Mutating a minibinder against a Clostridiaceae UPF0102 protein

The target is the UPF0102 protein SAMN02745912_01766 from Clostridiaceae, or possibly one domain of it: MSTKRVGDIGEELAVKFLEEKGYIILDRNYRSRFGEIDIIAKYKDYYIFIEVKTRRFISYGRPAEAINSVKINRIMKTVNFYLSHKKIHDCNMRIDAIEIFIKNSKDIQINHIENIVYF

The starting design is a minibinder of 69 residues: PPETPEERRRHLEAALRAVEGMSDDDAFAYLLLLARKGIAAEAADEVFNYYSDNPHLTIDESIERLLAQ

This is the structural model for those sequences.
């Protein structure tokens, strides 16, 4: 039996949440030699690059506040690689975080934090 | 549908055996996936609630404590 991580469940929840908000999911778990992006989506004329953070209980570190400059740099390099590879030259873009707190199967809290990096 | 006390005990015992040797992350994910499919959901959520209230315990320890009640 393959092992599923709580993070995989969280990513599935984040995708559903974004789709319900009208986002179109373009890619999931996009990887480059520079790093990875959990979710890439389109909303209106924006490309949205999303980091998902999933936790099992009340423990600490706020995912958006915990994203340090090294992680942000890797995200930015991967974003640039994605846009270049897809030949997307002029676009509005945003980098978001989604925090997911799972207490039990019926108690799941999702916090969508828009625009965690200014351009 | 509501589980009986006998079903609850059986579900908790089965959960304990199933998560033997798993990390807490793997155990949590396994039980959560089953619960979201409606499989032993009441027992699993009881474990998760207990685990959340007792963060120094592992998942398997939380199940053991519930079985001792």
């Amino acid at each position: 039996m393959s092992t599923k991580r709580v993070g995989d469940i969280g990513e599935e929840l984040a995708v559903k949440f974004l789709e319900e908000k009208g986002y179109i999911i373009l890619d999931r778990n996009y990887r480059s030699r520079f790093g990875e992006i959990d979710i890439i989506a389109k909303y209106k004329d924006y490309y949205i690059f999303i980091e998902v953070k999933t936790r099992r209980f009340i423990s600490y570190g706020r995912p958006a506040e915990a994203i340090n400059s090294v992680k942000i740099n890797r995200i930015m390099k991967t974003v640039n690689f994605y846009l270049s590879h897809k030949k997307i030259h002029d676009c509005n873009m945003r980098i978001d975080a989604i925090e997911i707190f799972i207490k039990n199967s019926k108690d799941i809290q999702i916090n969508h934090i828009e625009n965690i990096v200014y351009f | 549908p509501p589980e009986t006390p006998e079903e609850r005990r059986r579900h908790l015992e089965a959960a304990l055996r199933a998560v033997e040797g798993m990390s807490d992350d793997d155990a949590f994910a396994y039980l959560l996936l089953l619960a979201r499919k409606g499989i032993a959901a009441e027992a699993a959520d009881e474990v998760f609630n207990y685990y959340s209230d007792n963060p120094h315990l592992t998942i398997d320890e939380s199940i053991e404590r519930l079985l001792a009640q």

The site on the target has three parts. Near the N-terminus, loop residues Lys4, Arg5 and Val6 lead into a helix bearing Ile9. Another loop presents Arg56 and Phe57, and a strand carrying Ile102, Lys103 and Asn104 runs into a loop at Ser105. The binder meets this surface with its second and third helices.

Every structure and outcome here is an in silico prediction, with binding judged by a model's score for the interface and never measured. Each mutant is made from, and compared with, the parent sequence, meaning the best design so far.

What does L33E do in the binder's second helix?

Prediction: The mutant ranks lower than the starting design. Leu33 packs against the target's Lys4. Glutamate keeps that contact, adds a salt bridge to the lysine and reaches Ile9, but it also comes close to the target's Glu12. Repulsion between the two acids may outweigh the new charge pair.

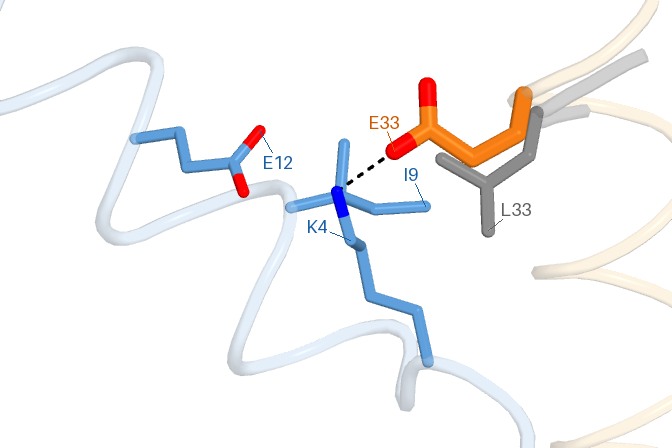
L33E beside target Lys4, Ile9 and Glu12, with the old side chain in gray, the new one in orange and target residues in blue. These views use one predicted model apiece and draw its polar contacts as dashes; the text counts only contacts that most of the models share.

How does A35Y, further along the same helix, compare?

Prediction: It scores far below the parent sequence. Ala35 only grazes the target's Ser105, and with tyrosine there the model cannot place the binder reliably. A large ring may not fit, although the alanine's faint contact says little about the cause.

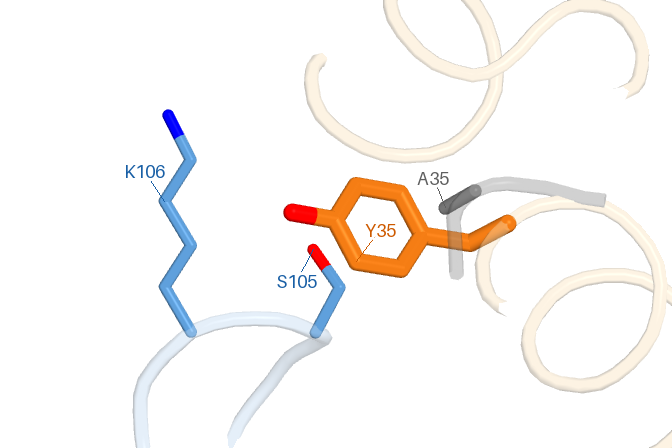
A35Y near target Ser105 and Lys106.

What is the effect of Y30E, also in the second helix?

Prediction: The mutation is predicted to impair binding. Tyr30 has no lasting contact with the target, and glutamate merely brushes the target's Ser2. Binder Asp24 even gains a salt bridge to target Arg56, so the contacts do not explain the loss.

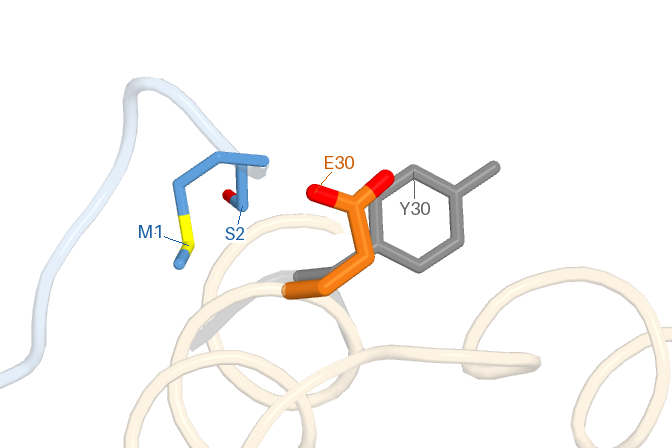
Y30E near target Met1 and Ser2.

Where does F28L rank?

Prediction: Far lower than the parent sequence. Phe28, on the second helix, lies against the target's Val6, Arg56 and Ile102, linking all three parts of the site. The leucine mutant has no dependable docked structure. Leucine is still hydrophobic, so the inference is that this position needs the reach or flat face of the ring.

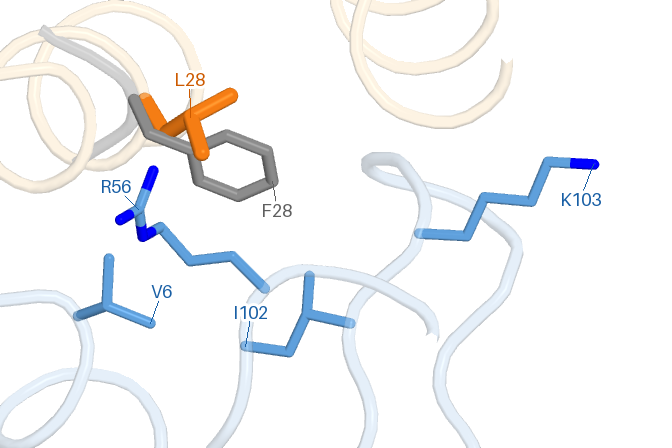
F28L laid onto the parent's pose, with target Val6, Arg56, Ile102 and Lys103.

What happens with D26S, early in the second helix?

Prediction: This mutant ranks higher and becomes the parent sequence. Asp26 rests on the target's Thr3, whereas serine only skims Ser2, Lys4 and Arg5. The gains appear next door: binder Asp25 now packs against target Arg5 and hydrogen bonds to the backbone of Val6, while binder Asp24 forms a salt bridge with target Arg56. A smaller, uncharged residue may let the target's N-terminal loop settle against the helix.

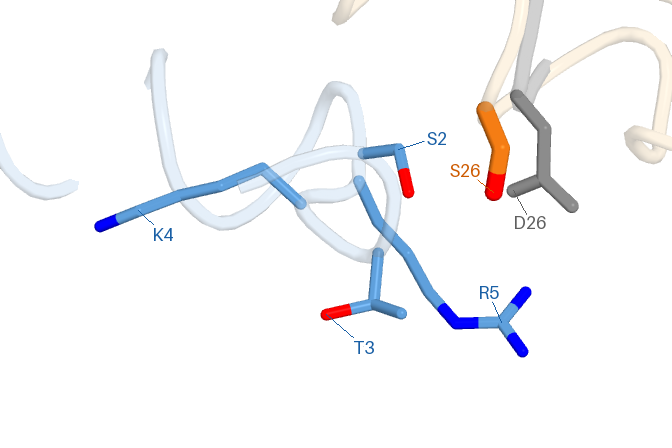
D26S beside target Ser2, Thr3, Lys4 and Arg5.

With Ser26 in place, how does L33E fare?

Prediction: It is inferior by the score, as before. In this parent sequence Leu33 packs against both Lys4 and Ile9 of the target. Glutamate again pairs with Lys4 and touches Ile9, and again sits near Glu12. The repeat suggests that a neutral, hydrophobic side chain suits this mixed surface better than an acid.

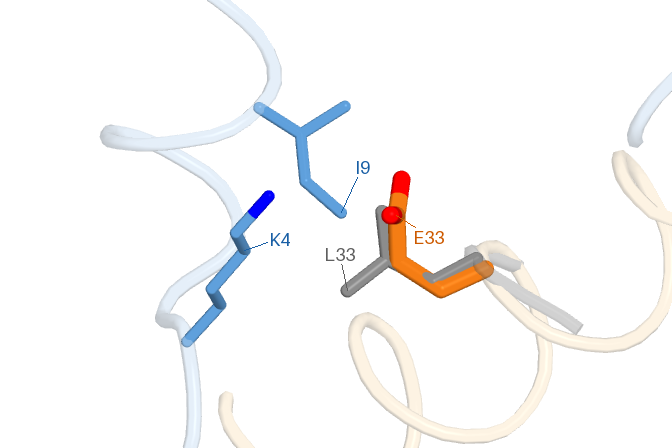
L33E in the Ser26 background, with target Lys4 and Ile9.

What follows from A29L, one helical turn from position 26?

Prediction: The mutant scores far below the parent sequence. Ala29 sits against the target's Arg5 and Val6, and leucine leaves the binder without a convincing placement. The helix probably approaches the target too closely here to admit more than a small side chain.

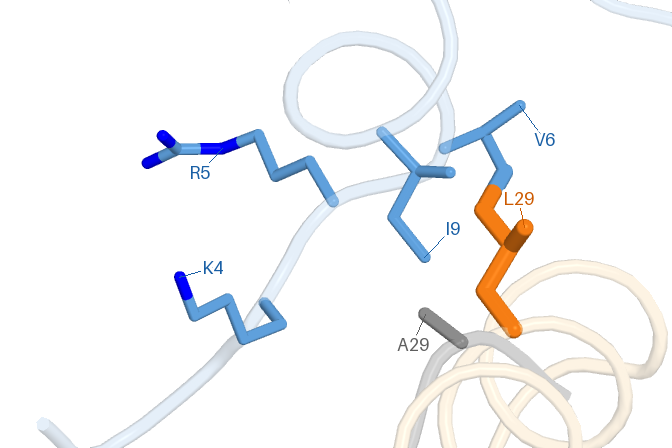
A29L with target Lys4, Arg5, Val6 and Ile9.

And A29Y at the same position?

Prediction: It too ranks far lower. Tyrosine trades alanine's contact with target Arg5 for Ile9, Thr54 and Arg56, while still touching Val6. Binder Asp25 gains a salt bridge to Arg56 but loses its packing on Arg5 and its hydrogen bond to the Val6 backbone, and binder Phe28 comes off Val6. The ring seems to make its contacts by disturbing those of its neighbors, which again points to limited room.

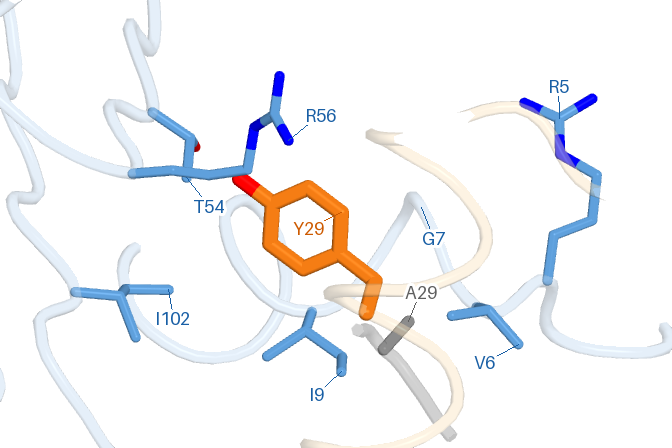
A29Y among target Arg5, Val6, Gly7, Ile9, Thr54, Arg56 and Ile102.

How does F48M, in the binder's third helix, affect the ranking?

Prediction: The score is about level, and the parent sequence stays. Methionine packs against the target's Asn104 just as phenylalanine does, so the ring appears dispensable. Elsewhere, binder Asp53 gains a salt bridge to target Lys103, binder Asp24 loses its bridge to Arg56, and binder Asp45 stops packing on Ser105, with little net effect.

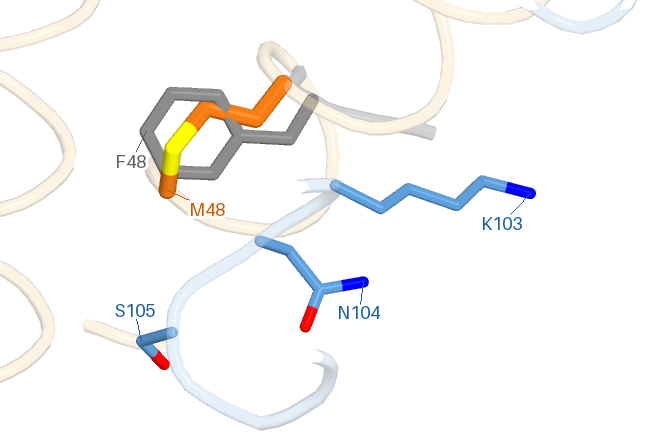
F48M beside target Lys103, Asn104 and Ser105.

What does D45L do, a turn earlier on that helix?

Prediction: It is predicted to impair binding severely. Asp45 packs against the target's Asn104 and Ser105 and hydrogen bonds to both the backbone and the side chain of Ser105. Leucine's side chain can make neither bond, and the model finds no reliable complex. The carboxylate probably anchors the helix to this loop.

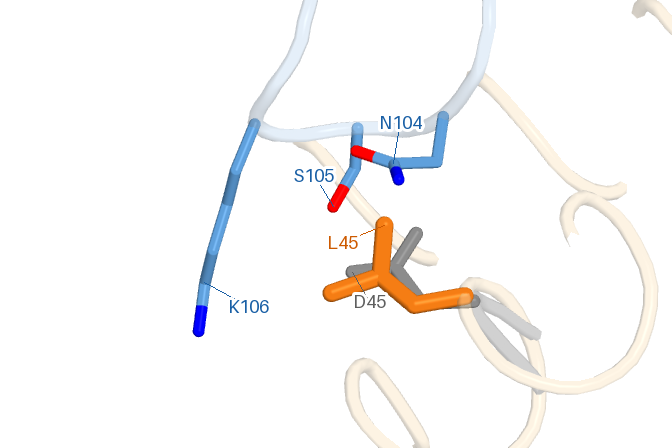
D45L laid onto the parent's pose, with target Asn104, Ser105 and Lys106.

How does N49S, also on the third helix, score?

Prediction: Below the parent sequence. Asn49 hydrogen bonds to the target's Asn104, while serine keeps no consistent contact with the target, and binder Asp45 loses its packing on Ser105. Serine is polar but is probably too short to span the gap.

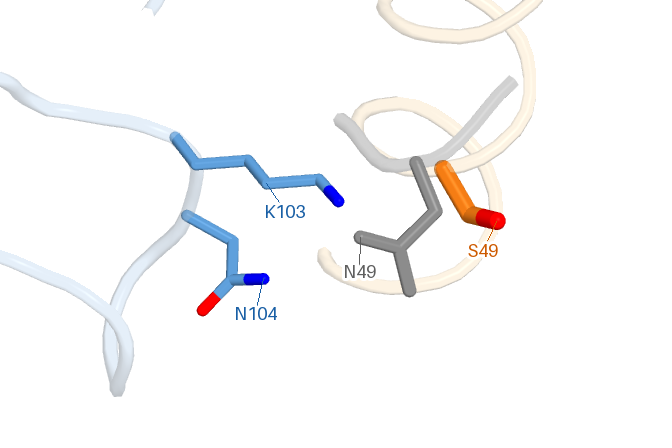
N49S beside target Lys103 and Asn104.

What about N49Y?

Prediction: This mutant is far inferior by the score. Tyrosine still hydrogen bonds to target Asn104. Binder Asp45 again loses its packing on Ser105, but that also happens in F48M at no evident cost, so the contacts do not account for so large a drop. Together, the two mutants suggest that asparagine's size and shape matter as well as its hydrogen bond.

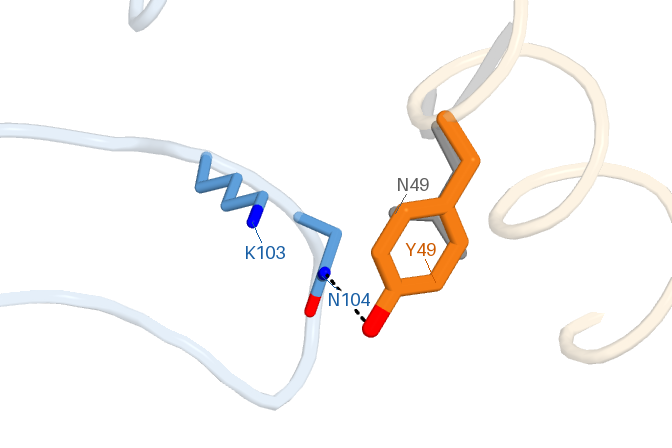
N49Y beside target Lys103 and Asn104.

Back on the second helix, what is the effect of L32Y?

Prediction: The mutant ranks lower. Leu32 packs against the target's Ile9, Ile102 and Ser105. Tyrosine keeps these and extends to Asn104 and Ile108, and binder Arg36 comes to rest on Ser105. The wider contact does not pay off, perhaps because a rigid ring with a hydroxyl fits between the isoleucines less comfortably than an aliphatic side chain.

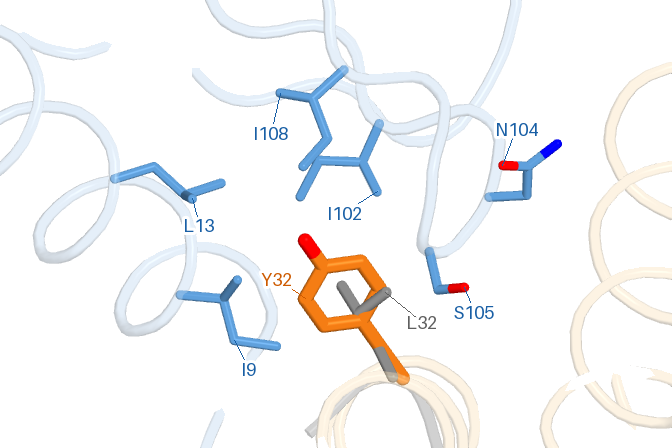
L32Y among target Ile9, Leu13, Ile102, Asn104, Ser105 and Ile108.

How does S52K, late in the third helix, compare?

Prediction: It scores far below the parent sequence, in which Ser52 lies against the target's Phe57. With lysine, no trustworthy binding arrangement emerges. The long side chain may crowd this spot, and its positive charge may be unwelcome near target Lys103, but one mutant cannot separate these explanations.

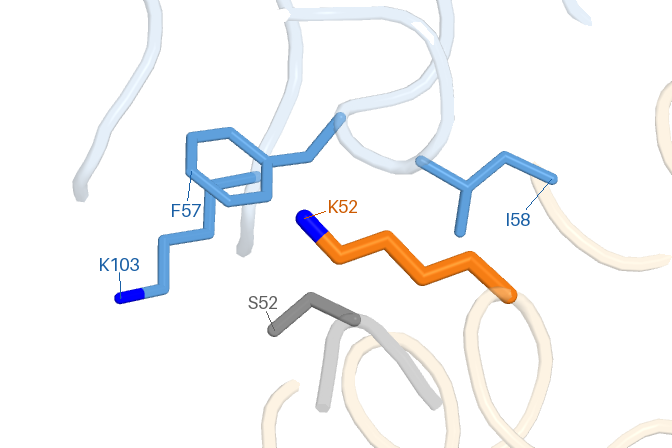
S52K laid onto the parent's pose, with target Phe57, Ile58 and Lys103.

Where does F48L rank?

Prediction: About even with the parent sequence, which is retained. Leucine, like phenylalanine and methionine, packs against target Asn104. Binder Asp25 replaces Asp24 as the salt bridge partner of target Arg56, binder Asp53 pairs with target Lys103, and binder Ser52 hydrogen bonds to the backbone of target Phe57. Position 48 seems to accept hydrophobic side chains of various shapes.

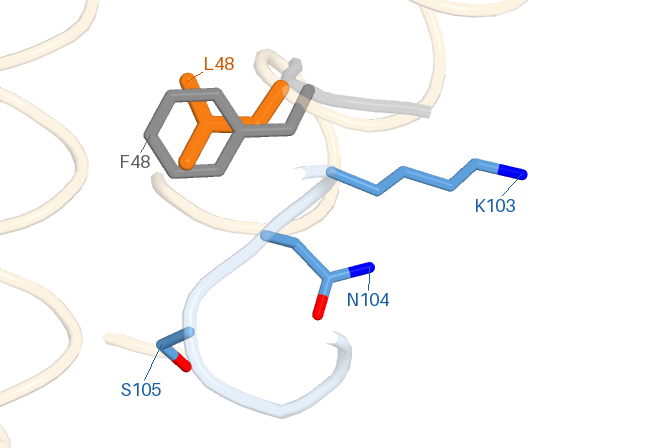
F48L beside target Lys103, Asn104 and Ser105.

What happens with L32N?

Prediction: The mutation is predicted to impair binding greatly. Leucine's contacts with target Ile9, Ile102 and Ser105 give way to a complex the model cannot settle on. Asparagine is similar in shape but polar, and the two isoleucine side chains offer its amide no hydrogen bonding partner, which probably explains the result.

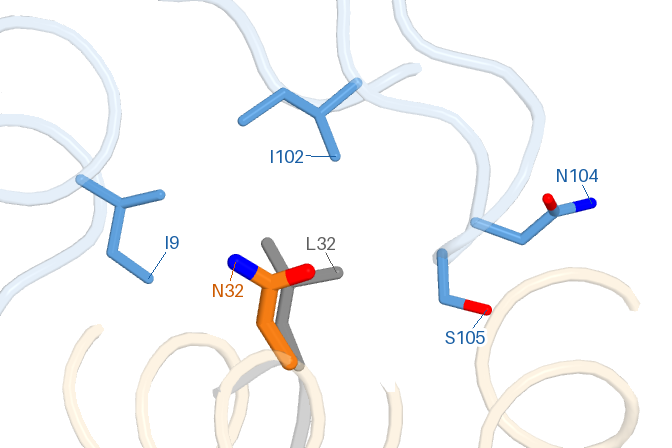
L32N laid onto the parent's pose, with target Ile9, Ile102, Asn104 and Ser105.

What does Y51Q do in the third helix?

Prediction: It is predicted to improve binding, and the mutant becomes the parent sequence, now carrying D26S+Y51Q. Tyr51 hydrogen bonds to the target's Arg56. Glutamine preserves that bond and also packs against target Phe57, as does Pro55 in the binder's following loop. The slimmer, more flexible side chain may let this end of the helix sit closer to the phenylalanine.

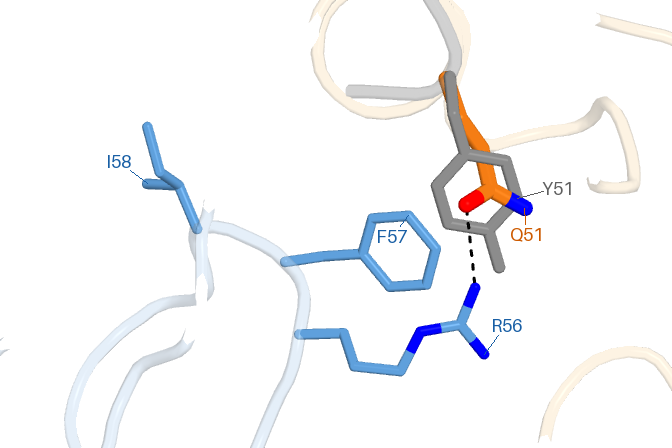
Y51Q beside target Arg56, Phe57 and Ile58.

How does D45I fare in this background?

Prediction: It ranks far lower. Aspartate's packing on target Asn104 and Ser105 and its hydrogen bonds to Ser105 are replaced by no credible docked structure. Isoleucine and leucine differ in branching but share the outcome, which points to the missing carboxylate as the likely cause.

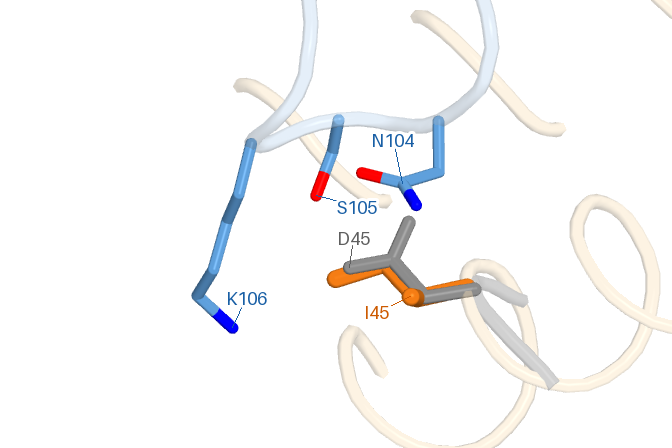
D45I laid onto the parent's pose, with target Asn104, Ser105 and Lys106.

What is the effect of L32I?

Prediction: The score is essentially unchanged, and the mutation is not carried forward. Isoleucine keeps leucine's contacts with target Ile102 and Ser105 while exchanging Ile9 for Asn104. Set beside the tyrosine and asparagine mutants, this suggests that a medium aliphatic side chain matters more than its exact branching.

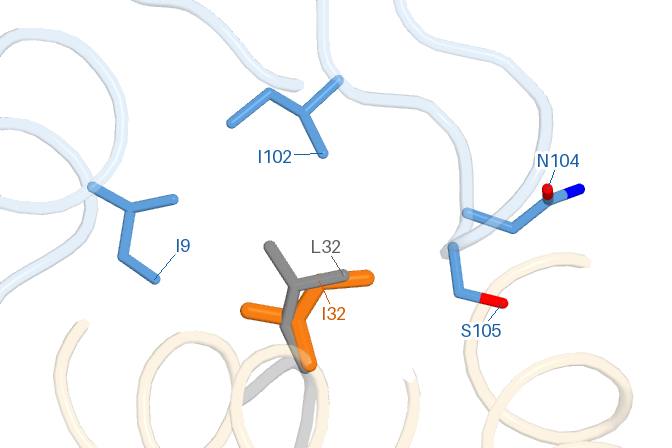
L32I among target Ile9, Ile102, Asn104 and Ser105.

The best design overall is D26S+Y51Q, which ranks far higher than the starting design and has a confidently predicted interface: PPETPEERRRHLEAALRAVEGMSDDSAFAYLLLLARKGIAAEAADEVFNYQSDNPHLTIDESIERLLAQ

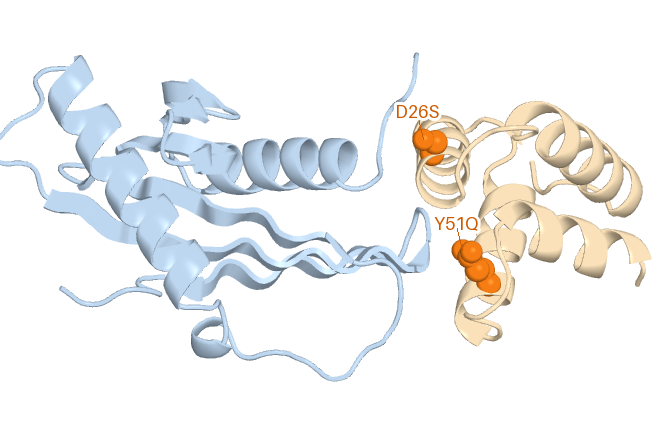
The whole final complex, with the target in pale blue, the binder in pale orange and the side chains that differ from the start as orange spheres.

Against this target, the predictions favor a second helix with a closely fitted hydrophobic face. It carries Phe28 against target Val6, Arg56 and Ile102, a small Ala29 against Arg5 and Val6, leucine or isoleucine at 32 against Ile102, and Leu33 against Lys4 and Ile9. Serine is preferred to aspartate at 26, alongside a hydrogen bond from binder Asp25 to the target's Val6 backbone.

On the third helix they favor well-matched polar groups: Asp45 bonding to target Ser105, Asn49 to Asn104, and Gln51 to Arg56 while it packs on Phe57. Position 48 takes phenylalanine, methionine or leucine about equally well.

The predictions argue against bulk at 29 or 35, leucine at 28, glutamate at 30 or 33, asparagine or tyrosine at 32, aliphatic residues at 45, serine or tyrosine at 49, and lysine at 52. An added salt bridge or broader contact is not enough by itself. The favored side chains are those that match the space and polarity of the target surface beneath them.